Researcher: One arginine on this target's helical surface has binder side chains leaning on it and an acid facing it. The target is a DnaK suppressor protein-like N-terminal domain-containing protein from unclassified Bacteriovorax, and the binder is a 94-residue minibinder.
Target sequence: MDKLKDLIEQRQKLEERIKQLENELKKPLTNDSEENAVEEDNREVLYSLYQVEKENLARVDADINETK
Starting binder, our first template: SAETPIAELSIILDTLEDLLNNGPLTEDTAEEIRQLIRILKFFISPLAARLASGGPPPYSDRYYIIIKLQRQILEDIKEEIKELREEQKRRRDD

A model of the two together, with the target as the first chain:
Amino acid sequence: MDKLKDLIEQRQKLEERIKQLENELKKPLTNDSEENAVEEDNREVLYSLYQVEKENLARVDADINETK
Amino acid sequence: SAETPIAELSIILDTLEDLLNNGPLTEDTAEEIRQLIRILKFFISPLAARLASGGPPPYSDRYYIIIKLQRQILEDIKEEIKELREEQKRRRDD
Repeated sequence: MDKLKDLIEQRQKLEERIKQLENELKKPLTNDSEENAVEEDNREVLYSLYQVEKENLARVDADINETK
Repeated sequence: SAETPIAELSIILDTLEDLLNNGPLTEDTAEEIRQLIRILKFFISPLAARLASGGPPPYSDRYYIIIKLQRQILEDIKEEIKELREEQKRRRDD
């Protein structure tokens, strides 16, 4: 079952990255500085990466279910 | 000398475009690569404009986290493609 083990390891890597993305997305912004404009752009990038990784996690979960 | 963040991001973008153009890819992997290319271009464009205007670089801790995440995702894609190429080689040898 080396394939199932590889899928579970891939899932764990995705879960760790998704957790980091969620933690970064929870950080507050203020409306009062130009640093917040840059941080809003970075937040949009982080959110987009989060969506890609959530889609990847869904695919890995489906593959695990097919390999059981 | 060390790579600048914009140079590192440009290398990641070029690598993703090369992978997309030189298949083979599953449709899911190709769509993932297209999404990552769009994200990188959105990330690089304001950075390039800010640097060209002579302003301070926007290299916060969060910026380096984004680069690290992009590199990790790229390495996972490379491994997935390597496995796809080995699977296709086995099918042709049948």
Which arginine is it, and what surrounds it?

Modeller: It is the target's R17. The binder's L69, Q72 and I73, all on helix 3, rest against it, and D76 forms a salt bridge with it and with the target's K13. Further along, the binder's I39, F42, F43 and I66 cover a greasy patch made by the target's V45, L46 and L49. The binder's R62 pairs with the target's E24 and E39. Everything here, structures and binding outcomes alike, is computed; nothing has been measured.

Researcher: Explain what D28K and P58G, made together, do to the binding of the binder.

Modeller: They are predicted to impair it severely, so the template stays. D28, on helix 2, lies against the target's R59, and K28 all but loses that contact. P58, in a loop, covers the target's V38, and G58 mostly gives that up. The binder's R62 also ends up near the target's R43, another positive charge. A likely reason is that lysine and R59 repel, but the pair can't be separated.

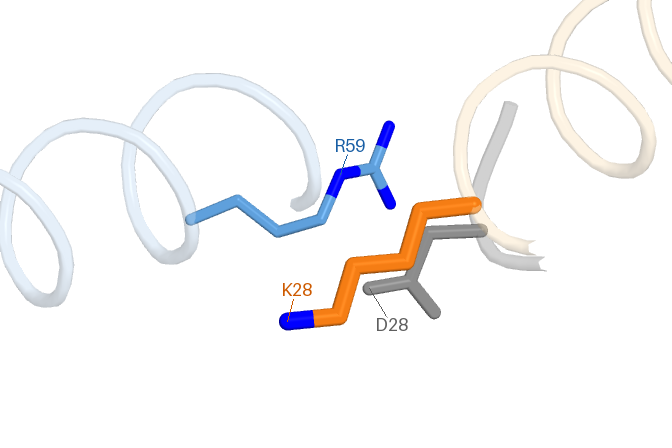
Close-up of D28K, with the old side chain gray, the new one orange and the target's R59 blue. Here and below, any dashes link polar atoms that lie close in one sampled model; the text goes by what most predictions agree on, which may be fewer bonds.

Researcher: If the binder carried D28P and K68A, would its binding to the target get stronger?

Modeller: No, the prediction is that binding would stay about the same, and the template is kept. P28 still rests against the target's R59, as D28 does. K68, on helix 3, has no lasting contact with the target, and neither does A68. The inference is that this spot can do without a negative charge as long as R59 stays covered.

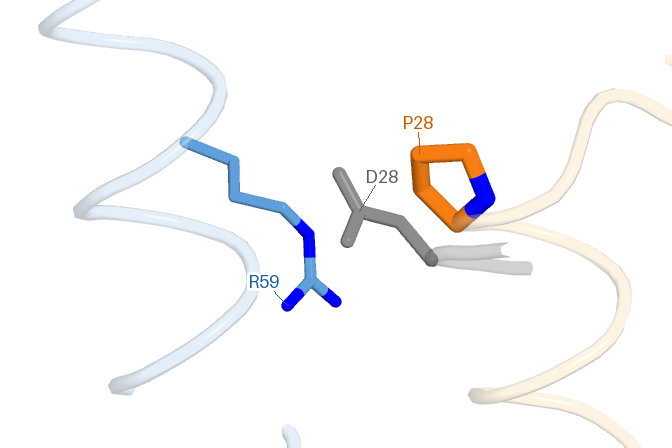
Close-up of D28P beside the target's R59.

Researcher: Does the pair I39V and F43L weaken or strengthen binding to the target?

Modeller: It weakens it, by prediction, and the template doesn't change. Both residues are on helix 2. I39 sits against the target's S48 and L49, while V39 keeps only L49. L43 still meets the target's V45, as F43 does. R62 again drifts toward the target's R43. Both new side chains are smaller, so they probably fill the greasy patch less well, though the variant doesn't say which swap costs more.

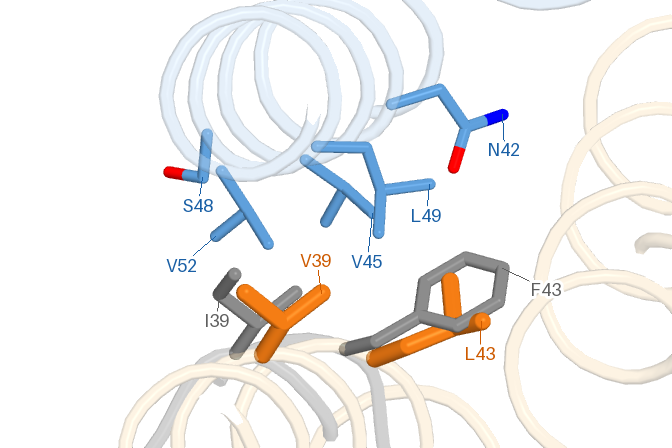
Close-up of I39V and F43L with the target's N42, V45, S48, L49 and V52.

Researcher: Any binding benefit from L69F with I73M?

Modeller: Yes, a clear predicted benefit, and this variant becomes the template. Both swaps are on helix 3. L69 touches the target's R17 and L21; F69 keeps L21 and adds Q20 and L46. I73 touches R17 and E53; M73 keeps E53 and gains L49 and V52. Larger apolar side chains probably cover more of the target's greasy surface here, but the gain belongs to the pair.

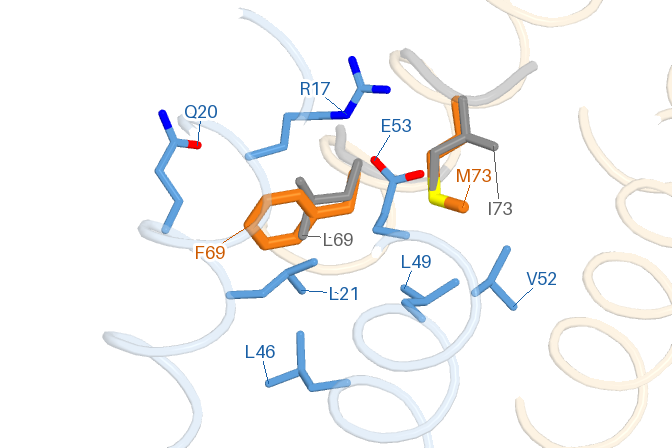
Close-up of L69F and I73M with the target's R17, Q20, L21, L46, L49, V52 and E53.

Researcher: With those two in place, explain what P46V and Y63F do to the binding of the binder.

Modeller: They are predicted to enhance it, and they too are carried forward into the template. P46, on helix 2, has no lasting contact with the target, while V46 rests against the target's D41. Y63, on helix 3, touches the target's V38 and N42, and F63 keeps only a trace of N42. One side gains and the other loses, so the contacts explain the improvement only in part. The new touch at D41 may contribute.

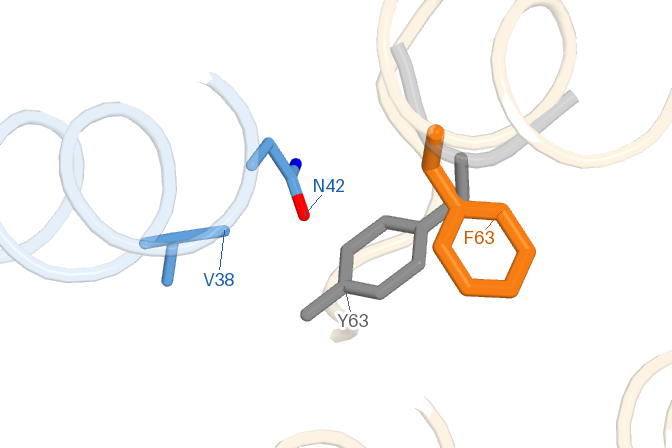
Close-up of Y63F with the target's V38 and N42.

Researcher: If the binder carried I39T and I65L, would its binding to the target get stronger?

Modeller: No, it would weaken badly instead, according to the prediction, and the template stays. I39 covers the target's S48 and L49, and I65, on helix 3, leans on the target's E24. For the variant, the model can't settle on a reliable placement, so no new contacts can be read. Threonine is smaller and more polar than isoleucine, a plausible handicap against L49, but I65L can't be ruled out.

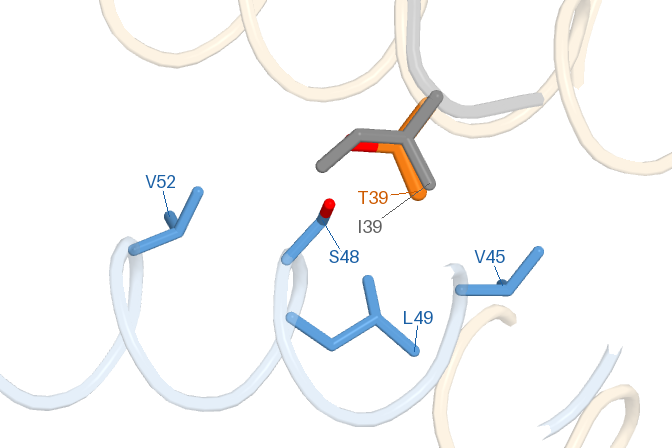
Close-up of I39T, the variant laid onto the template's pose, with the target's V45, S48, L49 and V52.

Researcher: Does Q70A, together with E83A, weaken or strengthen binding to the target?

Modeller: Neither; predicted binding holds steady, and the template is unchanged. Q70, on helix 3, lies against the target's L49, and A70 is too short to keep a lasting contact. E83, further along the same helix, has no such contact before or after. The inference is that Q70's touch on L49 adds little, perhaps because other binder residues cover that leucine.

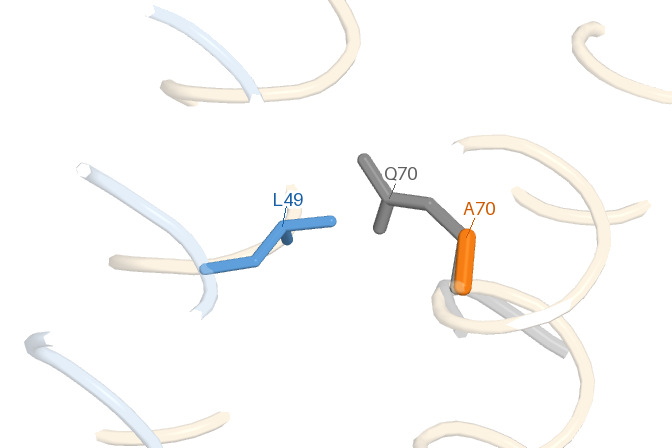
Close-up of Q70A with the target's L49.

Researcher: Any binding benefit from F69Y and Q72P?

Modeller: None. The pair is a large predicted liability, and the template stands. F69 covers the target's R17, Q20, L21 and L46, and Q72 lies against R17. With both swapped, no trustworthy placement emerges. Proline fits poorly within a helix, so Q72P is a natural suspect. Tyrosine's added hydroxyl may also sit badly among apolar neighbors, and nothing here separates the two.

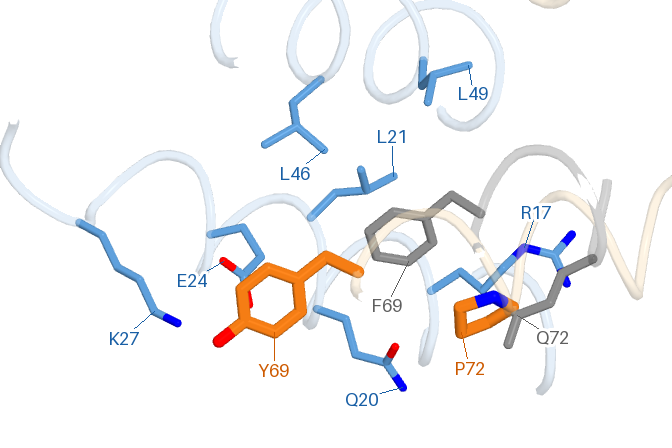
Close-up of F69Y and Q72P, the variant laid onto the template's pose, with the target's R17, Q20, L21, E24, K27, L46 and L49.

Researcher: Explain what F42Y and P56F do to the binding of the binder.

Modeller: They are predicted to leave it unchanged, so the template is kept. F42, on helix 2, rests on the target's V45; Y42 stays there and adds contact and a hydrogen bond with the target's E44. P56, in the loop, only grazes the target's E34. F56 lies against E34, E35 and V38, and its backbone hydrogen-bonds to E34. The contacts grow without a predicted gain, and they don't show why.

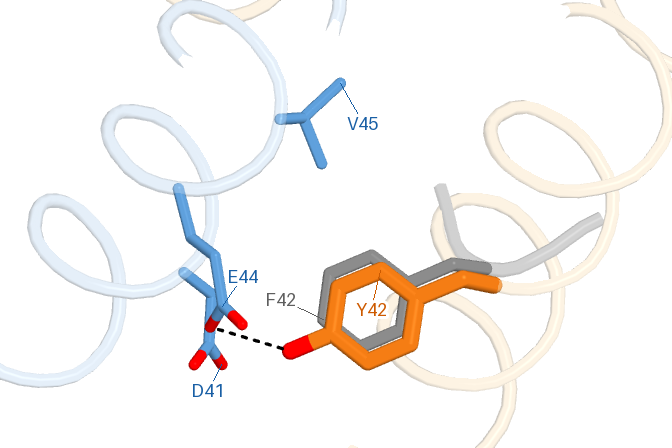
Close-up of F42Y with the target's D41, E44 and V45.

Researcher: If the binder carried F63S and I66Y, would its binding to the target get stronger?

Modeller: No, predicted binding would stay about the same, and the template remains. S63 forms a hydrogen bond with the target's N42, which F63 only brushes. I66, on helix 3, covers the target's N42, V45 and L46; Y66 gives up N42 and reaches L49. Nearby, the binder's I39 trades L49 for V45, L36 meets V52 and F43 meets N42. The gains and losses plausibly cancel.

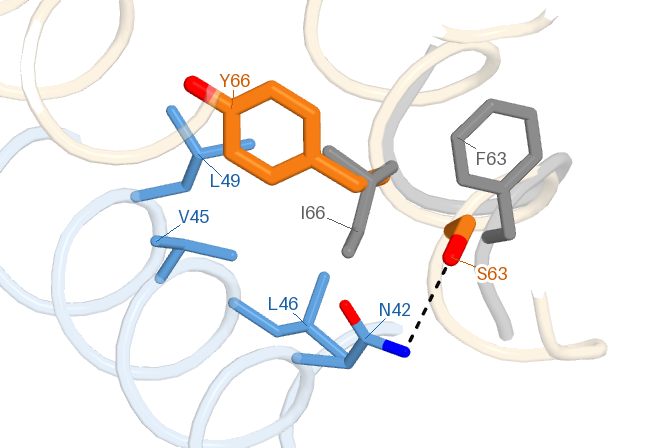
Close-up of I66Y and F63S with the target's N42, V45, L46 and L49.

Researcher: Does E32S with P58H weaken or strengthen binding to the target?

Modeller: It weakens it, by prediction, and the template isn't replaced. E32, on helix 2, hydrogen-bonds to the target's N56 but sits near E53, a like charge. S32 keeps the N56 bond, adds one to R59 and removes the clash of charges. H58, however, loses P58's contact with the target's V38. That loss may outweigh the gains at 32, and P58G, in an earlier losing pair, gave up the same contact.

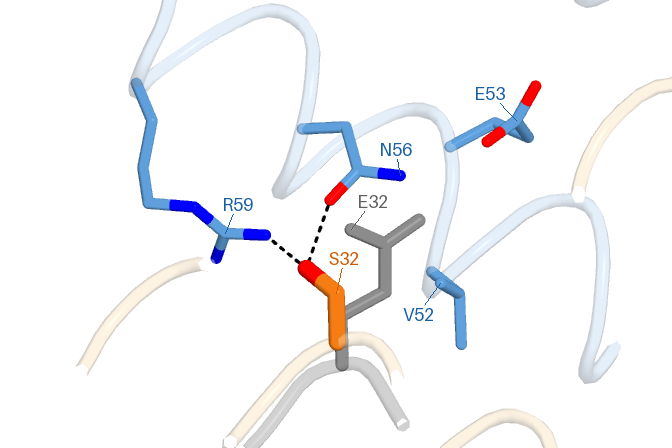
Close-up of E32S with the target's V52, E53, N56 and R59.

Researcher: Any binding benefit from K68N and M73H?

Modeller: None; the pair is a predicted liability, and the template holds. In this template K68 hydrogen-bonds to the target's Q20, and N68 doesn't. M73 covers L49, V52 and E53, while H73 keeps only E53, with a hydrogen bond. The binder's F69 also loses L46 and Q70 loses L49, though Q72 gains a hydrogen bond to R17. Polar histidine is probably a poor trade for methionine's apolar cover, but K68N may share the cost.

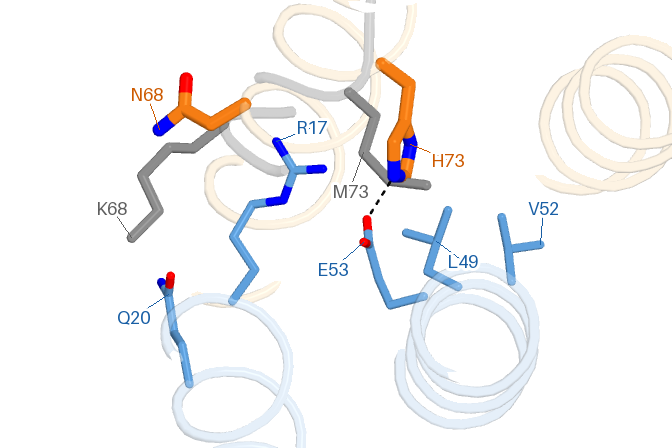
Close-up of M73H and K68N with the target's R17, Q20, L49, V52 and E53.

Researcher: Explain what D28W and I66Y do to the binding of the binder.

Modeller: They are predicted to impair it severely, and the template stays. W28 touches more than D28 does: the target's N56, R59 and V60, plus a hydrogen bond from its own backbone to R59. Y66 makes the same contacts as it did beside F63S, where binding held steady. That points suspicion at W28, without proof, since the partner swap differs. The contacts themselves don't explain the loss.

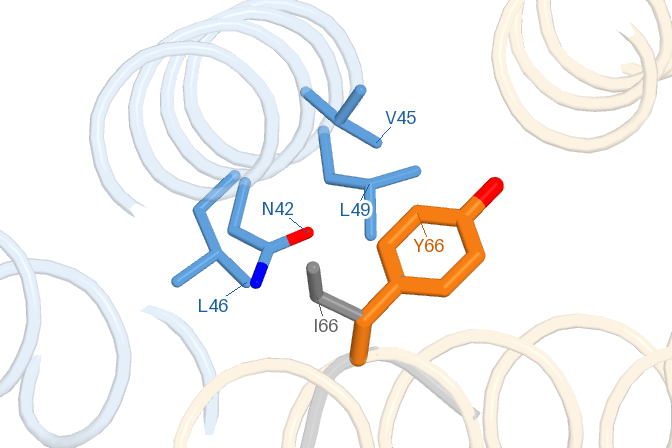
Close-up of I66Y with the target's N42, V45, L46 and L49.

Researcher: If the binder carried L36P and F43L, would its binding to the target get stronger?

Modeller: No, it would weaken greatly instead, by prediction, so the template is kept. L36, on helix 2, only skims the target's L49, and F43 rests on V45. The variant yields no dependable placement. Since L36 contributes so little contact, the harm may come from proline disturbing the helix, but F43L was also present in an earlier losing pair.

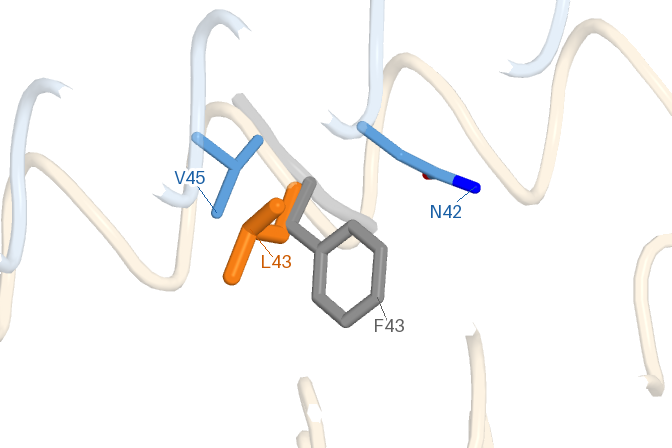
Close-up of F43L, the variant laid onto the template's pose, with the target's N42 and V45.

Researcher: Does I66R with M73I weaken or strengthen binding to the target?

Modeller: It weakens it, with a large predicted loss, and the template is unchanged. I66 covers the target's N42, V45 and L46, and M73 covers L49, V52 and E53. Again the model finds no placement it can trust. A charged arginine is a likely misfit against V45 and L46, whereas isoleucine at 73 is simply what the starting binder had. Still, the two swaps were not separated.

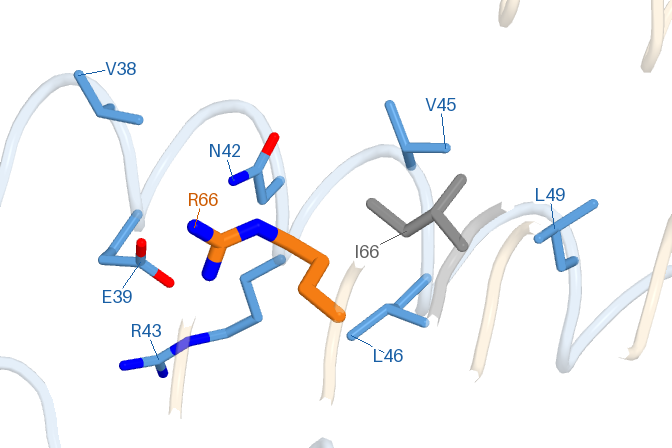
Close-up of I66R, the variant laid onto the template's pose, with the target's V38, E39, N42, R43, V45, L46 and L49.

Researcher: Any binding benefit from Q35S and I39T?

Modeller: None. It's a large predicted liability, and the template stays. Q35, on helix 2, lies against the target's V52 and hydrogen-bonds to E55; S35 merely grazes N56. T39 leaves S48 and L49 for V52. The whole binder shifts: D28 loses R59 and E32 loses N56, while F42, F43 and V46 find new neighbors in S48, L49 and V45. Two smaller side chains probably anchor helix 2 less firmly.

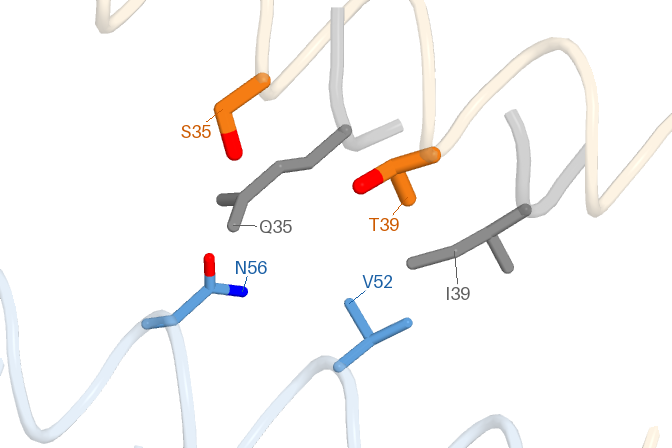
Close-up of I39T and Q35S, the old binder laid onto the new pose, with the target's V52 and N56.

Researcher: Which design stands as the best, then?

Modeller: The template carrying L69F, I73M, P46V and Y63F. It is predicted to bind far better than the starting binder, and its modelled interface is confident. Whether it binds in reality is unknown.
Final binder: SAETPIAELSIILDTLEDLLNNGPLTEDTAEEIRQLIRILKFFISVLAARLASGGPPPYSDRFYIIIKFQRQMLEDIKEEIKELREEQKRRRDD

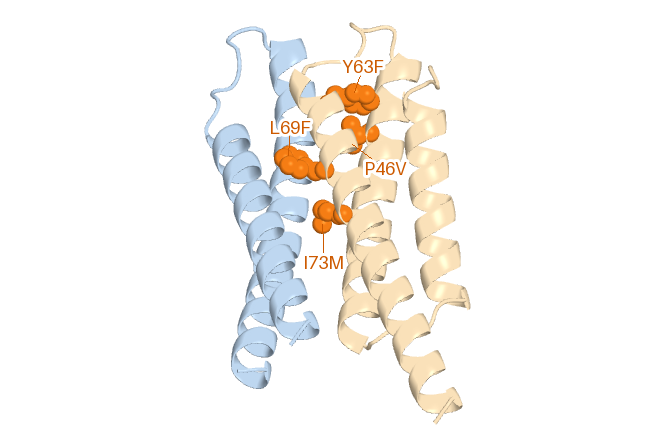
The whole final complex, target pale blue and binder pale orange, with the side chains that differ from the start as orange spheres.

Researcher: What does this target want from a binder?

Modeller: The predictions favor apolar cover over the target's V45, L46 and L49, supplied by the binder's helices 2 and 3. At 39, keep isoleucine: valine and threonine both came with losses, always beside another swap. At 43, phenylalanine looks safer than leucine, with the same caveat. At 42, tyrosine does as well as phenylalanine. At 66, isoleucine works and tyrosine can be tolerated, but arginine came with a collapse.

At 69 and 73, phenylalanine and methionine are favored as a pair. Tyrosine at 69 and histidine or isoleucine at 73 all sat in losing variants. At 58, proline's cover of the target's V38 seems worth keeping, since glycine and histidine both lost it.

Around the rim, charge should complement the target. The binder's D76 faces K13 and R17, R62 faces E39, and R50 faces D41; none of the three was varied, so their value is inferred from contacts alone. Near the target's R59, aspartate or proline at 28 serves, while lysine and tryptophan came with large losses. Be wary of proline at 36 and 72, within the helices. And don't count contacts alone: several variants gained some without any predicted benefit.